Tuning a nanobody against a plant kinase domain

A glutamate projected from a helix in the middle of the site, with further glutamates to one side and exposed phenylalanines to the other. The target was a serine-threonine/tyrosine-protein kinase catalytic domain-containing protein from Pentapetalae, possibly just one domain of it, and the binder was a nanobody (VHH).

Target sequence: MTDVYSYGIVLIETFTKKKPTSDIFDGEFTMRRWVFESFPNTITQIVDIDLVNRVEENVQAKESFFKSIMGLALECTEELPEERPNMKDVLIRLKKIRNEYFKSIS

Starting binder: QVQLVESGGGLVRTGGSLRLSCAASGSSSSYFYTKWYRQAPGLQREWIATITFDGGVTYASSVEGRFTGSRENEETVYLYLNNLEPEDTAVYYCEVLESRTLPRYWGQGTQVTVSS

Structure prediction before any mutation:
Amino acid sequence: MTDVYSYGIVLIETFTKKKPTSDIFDGEFTMRRWVFESFPNTITQIVDIDLVNRVEENVQAKESFFKSIMGLALECTEELPEERPNMKDVLIRLKKIRNEYFKSIS
Amino acid sequence: QVQLVESGGGLVRTGGSLRLSCAASGSSSSYFYTKWYRQAPGLQREWIATITFDGGVTYASSVEGRFTGSRENEETVYLYLNNLEPEDTAVYYCEVLESRTLPRYWGQGTQVTVSS
Repeated sequence: MTDVYSYGIVLIETFTKKKPTSDIFDGEFTMRRWVFESFPNTITQIVDIDLVNRVEENVQAKESFFKSIMGLALECTEELPEERPNMKDVLIRLKKIRNEYFKSIS
Repeated sequence: QVQLVESGGGLVRTGGSLRLSCAASGSSSSYFYTKWYRQAPGLQREWIATITFDGGVTYASSVEGRFTGSRENEETVYLYLNNLEPEDTAVYYCEVLESRTLPRYWGQGTQVTVSS
């Protein structure tokens, strides 16, 4: 079972196509810091271009979706473990994010 | 400068309810997190909930099921305290994180007192 922190890193990697081992990250400039500094207004600038461009969908709906996903990833990667959601809560949040997205494009 | 005002505290009996609010104003209203903490006399400040910009809420286990957080808008969040017990007596604070490196902004807190 993947812990919540690792899942948060996977979410970031999935949507940015950058690995935590990427050369742009060092001891002070971490993947989490990179996402946090882009949040919320420039979040689409770090999302992989193929994900941003691949769809006929509403631009606002896509931006809201990416913001919600990255916001959840930032919660999962909180420095203090007790402030992170558990995996049950993460799954509930993902379903809500998915449902809000589909509602906004219908 | 961000200004934080917590309100809604008071004296209630065991089993009672209160609604706390956190209003943030300042140069930026696009905050990622609003977090609720509480501090009882002689104890460390305890994190109790995080409310994200999109209204998602994560709770500490000590309050899950009894407290409910919600976001009204970019500047205002609520914390509903239900089924209060004497051990919930504390000063409740909100914290807003404005940017990555932050200053973290704290209000003066609102006192919640639960009598038996």

All structures and outcomes here came from computer prediction, and none from an assay. Residues are numbered sequentially along each chain, without an antibody numbering scheme. Each design was made from, and compared with, the best one so far, called the incumbent.

The first design combined S30->L in CDR1 with G56->L in CDR2. The old residues had only grazed target P40 and R93, respectively. The predicted effect on binding was unfavorable. The variant could not be placed reliably on the target, so its contacts were unknown, and either leucine could have been responsible.

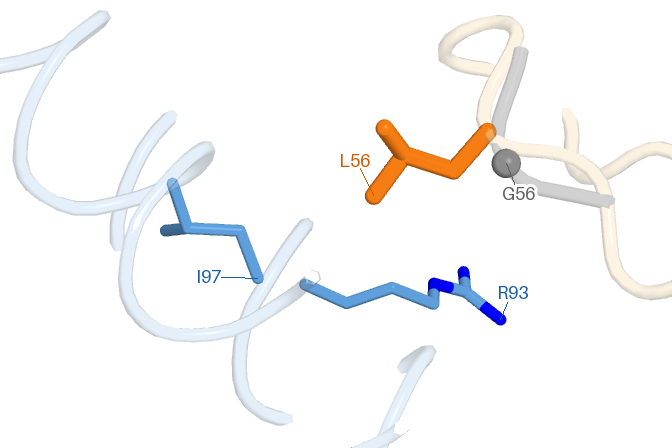
G56->L near target R93 and I97, with the old side chain gray, the new one orange and target residues blue. Only one of the repeated predictions is pictured each time, with dashes for its possible hydrogen bonds; the text counts only contacts that most of the models share.

F53->R changed a CDR2 ring that rested against target F39 and K67. This variant showed a predicted loss of affinity and had no dependable docked structure. Arginine probably made a poor substitute because it gave up aromatic packing and brought a positive charge near the target's lysine.

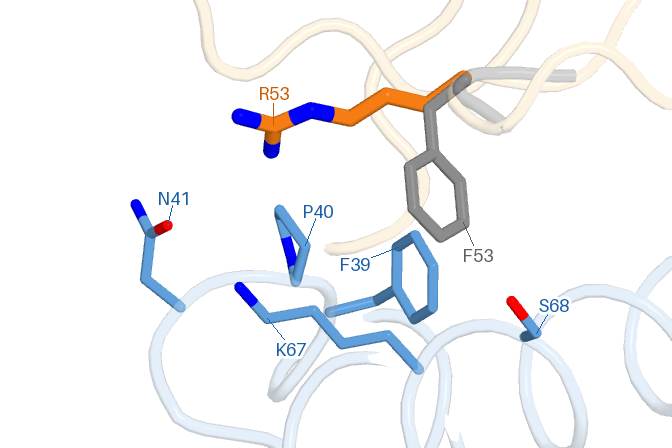
F53->R overlaid on the earlier pose, near target F39, K67 and S68.

F53->I altered the same ring, and came with S99->L in CDR3, where the serine had brushed target F36. When the pair was modeled, the complex was destabilized, and its geometry was uncertain. A branched hydrophobe may not have replaced a flat ring well, although the leucine could also have been the cause.

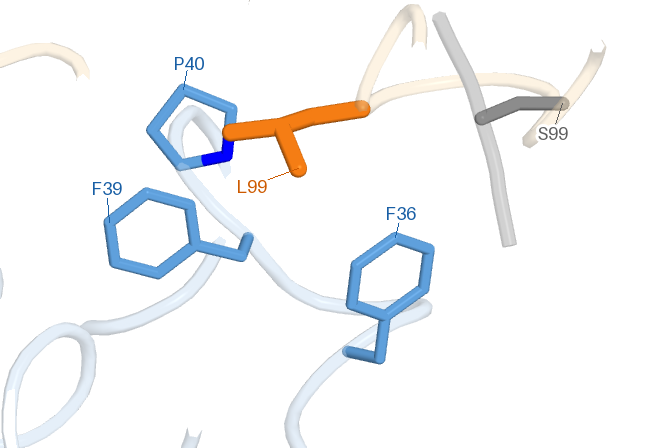
S99->L overlaid on the earlier pose, near target F36, F39 and P40.

F32->Y and K35->E both lay in CDR1. F32 had nestled against target F36, F39, G71 and L74, while K35 formed salt bridges with target E78 and E83. Predicted recognition of the target was poorer than in the incumbent, with no trustworthy pose. Placing an acid among acids was the likelier problem, but the tyrosine was not tested separately.

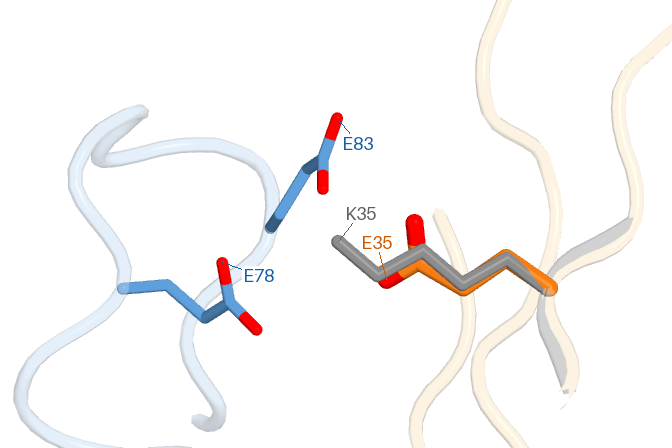
K35->E overlaid on the earlier pose, near target E78 and E83.

G56->V returned to the glycine that skimmed target R93. Swapping in valine was expected to leave a weaker binder, and no reliable complex emerged. So light a contact explained little. The CDR2 loop may have needed glycine's small size or backbone freedom, which would also fit the earlier leucine.

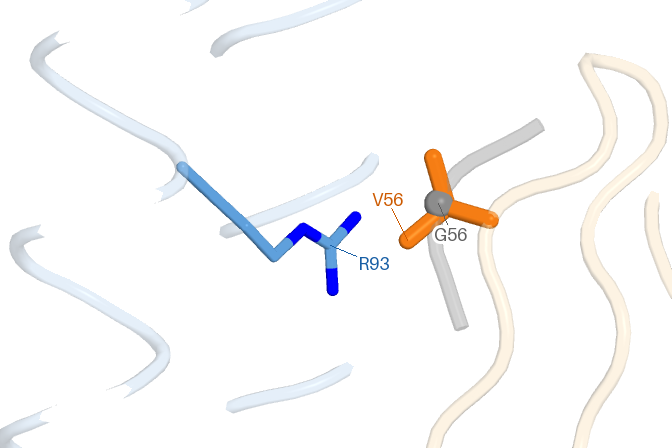
G56->V near target R93.

K35->Y replaced the lysine paired with target E78 and E83, and D54->S replaced a CDR2 aspartate hydrogen-bonded to target S68. The computed effect on binding was unfavorable, and the binder's placement was unresolved. Tyrosine could not supply the lysine's charge, a plausible cost, though the serine may have contributed.

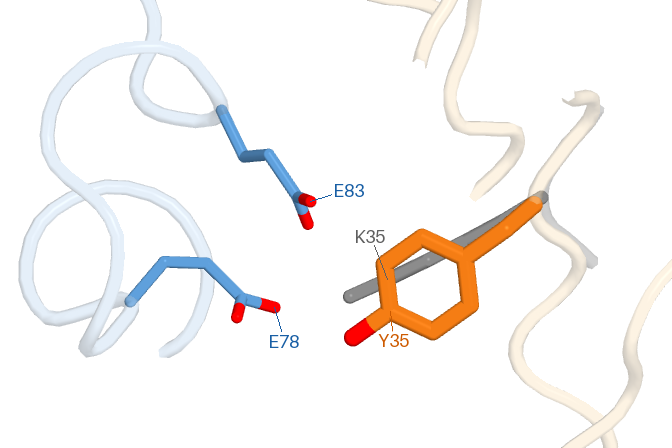
K35->Y overlaid on the earlier pose, near target E78 and E83.

T58->K in CDR2 was paired with S99->Y. T58 had hydrogen-bonded to target E75 and leaned on P85, while S99 lay at the edge of target F36. Predicted affinity fell, again without a credible pose. Lysine might have seemed a natural partner for glutamate, but its effect could not be separated from the tyrosine's added bulk.

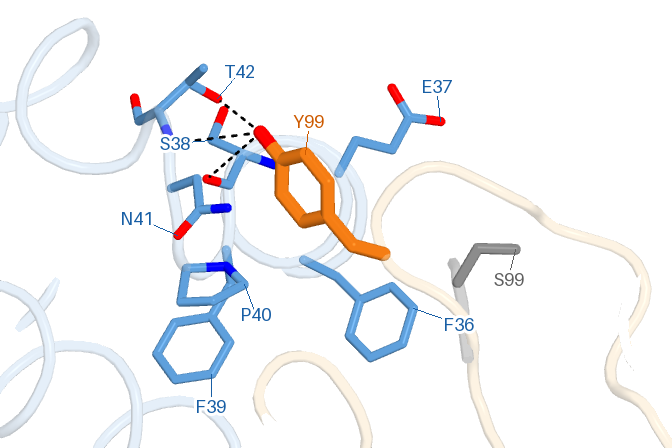
S99->Y near target F36, E37, F39 and P40.

T58->H changed that same threonine beside target E75 and P85, along with R100->S in CDR3, where the arginine had made glancing contact with target F36 and E37. In the model the complex was stabilized, and this design became the incumbent. H58 kept the hydrogen bond to E75, lay against E75 and P85, and added a hydrogen bond to the backbone of target E83. S100 settled against F36. A ring able both to pack and to hydrogen-bond probably suited this spot, although the two substitutions shared the credit.

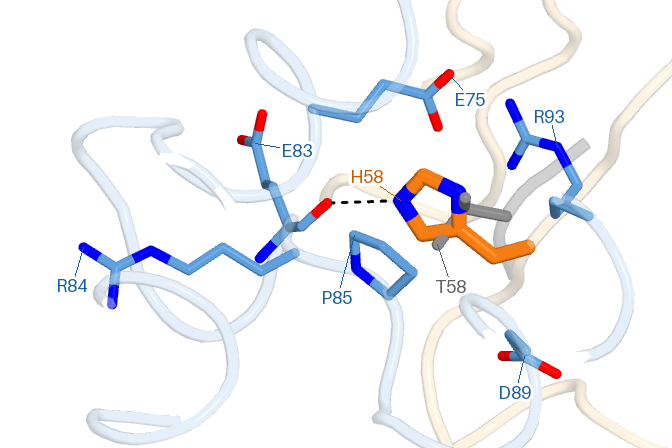
T58->H near target E75, E83, R84 and P85.

F32->N replaced a ring that, in the new incumbent, sat against target F39, G71 and L74. Predicted recognition was far poorer, and no convincing bound arrangement was found. A polar amide was probably a bad match for this largely nonpolar patch.

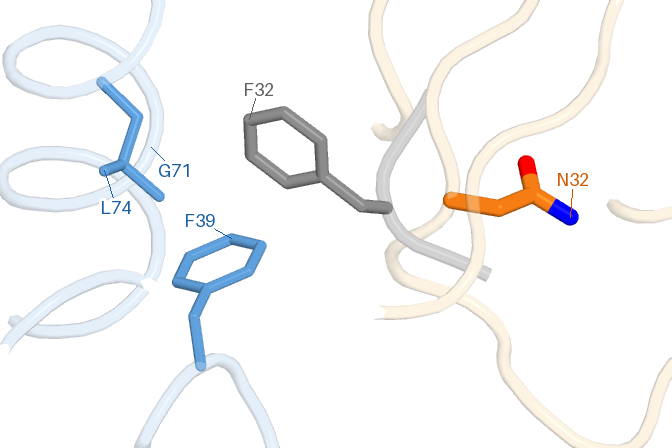
F32->N near target F39, G71 and L74.

S29->F changed a CDR1 serine with no lasting target contact, while S100->R restored the arginine in place of the serine against target F36. The swaps were predicted to leave a much weaker binder, whose position could not be established. Serine may have mattered at 100, but the new phenylalanine could equally have disturbed CDR1.

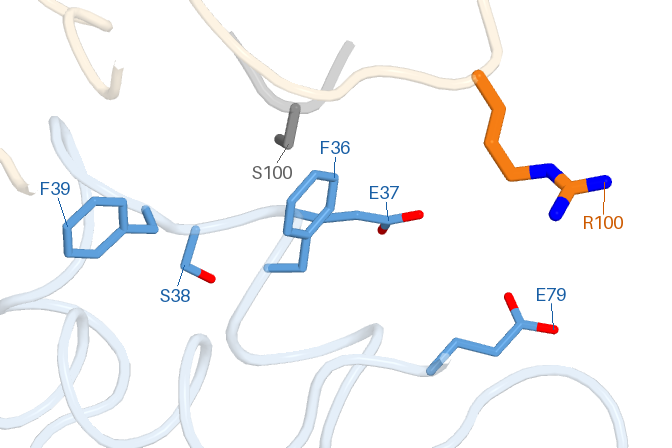
S100->R overlaid on the earlier pose, near target F36, E37 and F39.

V57->I in CDR2 came with R104->Q in CDR3. V57 had just reached target R93, and R104 had no consistent partner. The predicted effect on binding was essentially null, so the incumbent stayed. I57 still only grazed R93 and Q104 remained free, while binder F32 lost its contact with target L74. Both substituted positions appeared peripheral.

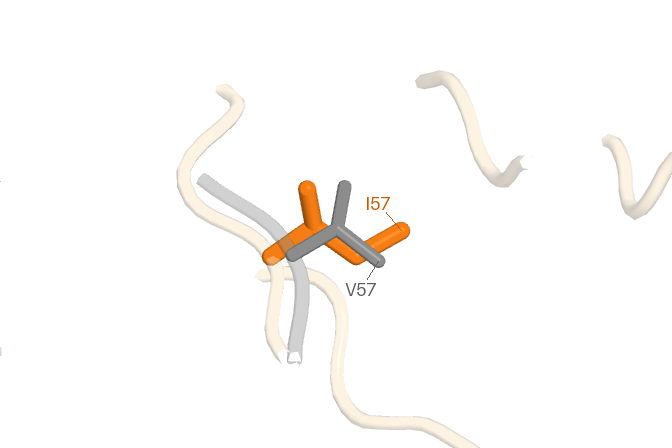
V57->I, with no target residue close enough to be drawn.

T52->N changed a CDR2 threonine that lay against target E75. The variant showed a predicted gain in affinity and became the incumbent, carrying H58 and S100 with it. N52 kept the packing and added a hydrogen bond to E75, probably because its amide reached the carboxylate better than the shorter threonine. This apparently outweighed the loss of a hydrogen bond between binder Y33 and target E78.

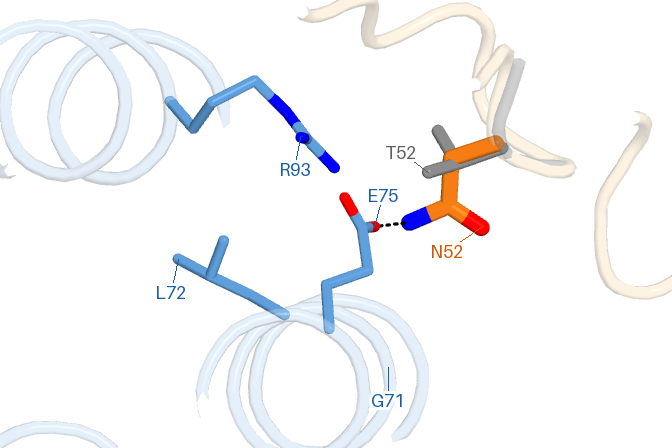
T52->N near target G71, L72 and E75.

F32->L was combined with F53->R. By now F32 had no persistent contact, whereas F53 rested on target F39, K67 and S68. The modeled complex was destabilized, and the binder adopted a different pose. R53 hydrogen-bonded to the backbone of target T44, Q45 and V47 and lay against Q45 and I49, which L32 also brushed. Losing the ring at 53 may have released the original pose, and the new hydrogen bonds did not appear to compensate.

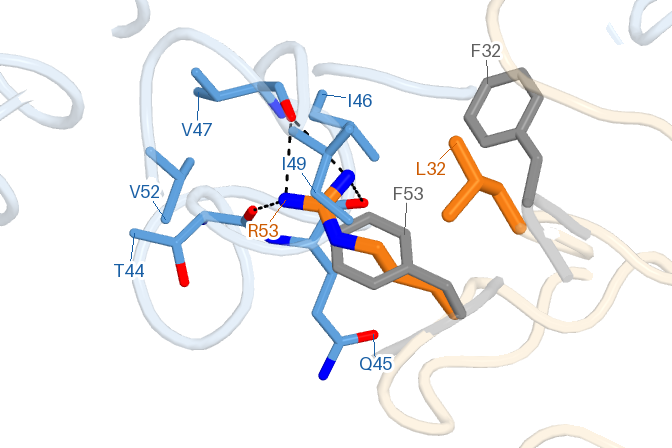
F53->R and F32->L near target T44, Q45, V47 and I49, with the old binder laid onto the new pose.

N52->Y and H58->T changed residues that both hydrogen-bonded to target E75. H58 also bonded to the backbone of target E83 and sat against R84 and P85. Predicted recognition was far poorer than in the incumbent. Y52 pressed against E75 without a hydrogen bond, and T58 barely reached its neighbors. Binder Y37 lost a hydrogen bond to E83, and binder D54 came close to the like-charged E75. The glutamate had probably traded good partners for repulsion.

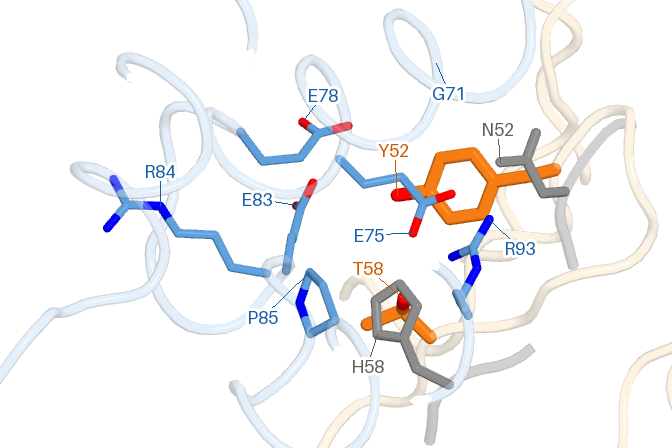
N52->Y and H58->T near target E75, E83, R84 and P85.

H58->W altered only the histidine bonded to target E75 and the E83 backbone. Swapping in tryptophan was predicted to leave a weaker binder. W58 kept the backbone bond and lay against target E75, R84 and P85, but made no hydrogen bond to E75. That bond seemed to be worth more than a larger ring.

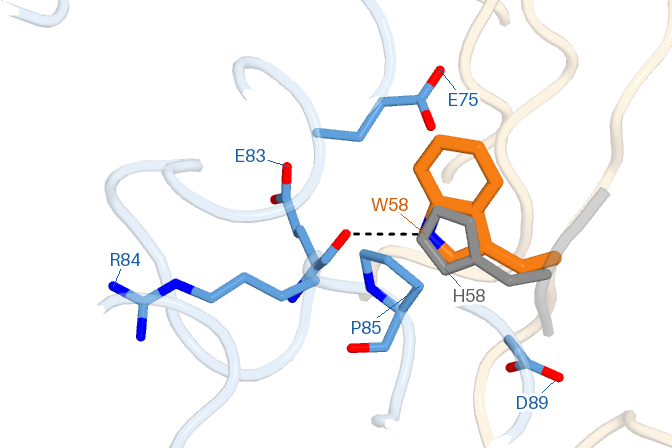
H58->W near target E75, E83, R84 and P85.

F32->G was paired with L102->H in CDR3, and neither old residue held a steady contact in the incumbent. The predicted effect on binding was strongly favorable, and both were kept. G32 only skimmed target F39 and H102 found no stable partner, so their own contacts did not explain the gain. Elsewhere, binder Y33 regained its hydrogen bond to target E78, and binder N52 now lay against target G71 and bonded to its backbone. Removing an idle ring may have let the loops seat more closely, but neither substitution was tested alone.

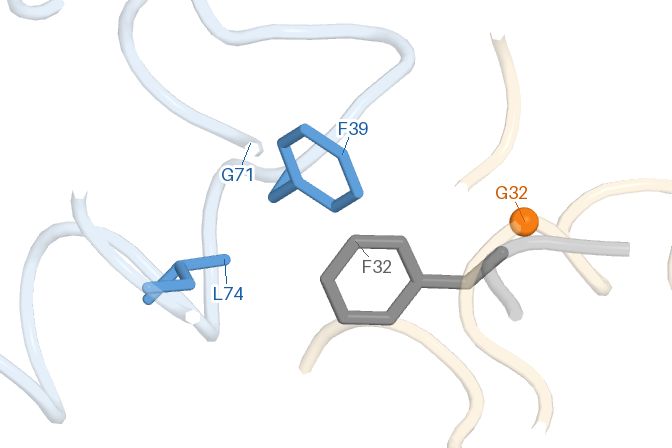
F32->G near target F39, G71 and L74.

That design was the best overall, predicted to bind far better than the start and with a confidently modeled interface. It carried F32->G, T52->N, T58->H, R100->S and L102->H.

Final binder: QVQLVESGGGLVRTGGSLRLSCAASGSSSSYGYTKWYRQAPGLQREWIATINFDGGVHYASSVEGRFTGSRENEETVYLYLNNLEPEDTAVYYCEVLESSTHPRYWGQGTQVTVSS

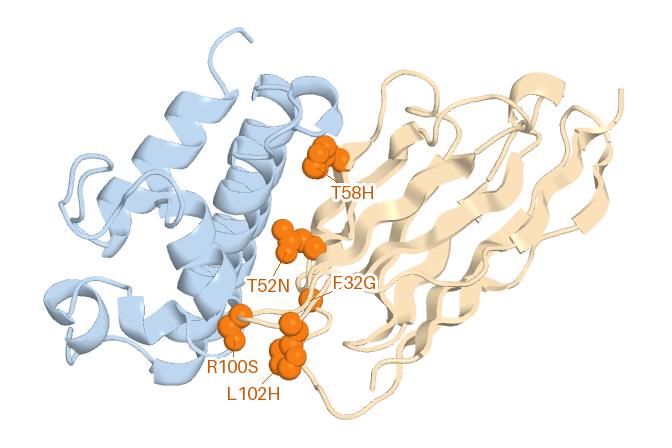
The whole final complex, with the target pale blue, the binder pale orange and side chains that differ from the start as orange spheres.

The predictions favored a binder that surrounded target E75 with compact hydrogen-bonding side chains: asparagine at 52, which also reached the G71 backbone, and histidine at 58, which also reached the E83 backbone and P85. They favored keeping a positive K35 against target E78 and E83, an aromatic F53 against target F39, K67 and S68, and glycine at 56. In the final model, binder Y33 bonded to target E78, W47 covered target E82 and E83, D54 engaged target S68 and R93, S30 bonded to target N41, and L97 met target F36. Binder E64 remained near the like-charged target D89, and was never varied.

The predictions disfavored arginine at 53, valine at 56, asparagine at 32, and larger rings that gave up the hydrogen bonds to E75. Designs that removed the charge at 35 or added bulk at 99 also fared worse, though always alongside another substitution. Glycine at 32, serine at 100 and histidine at 102 were favored only in combination, so they were best understood as parts of this particular design.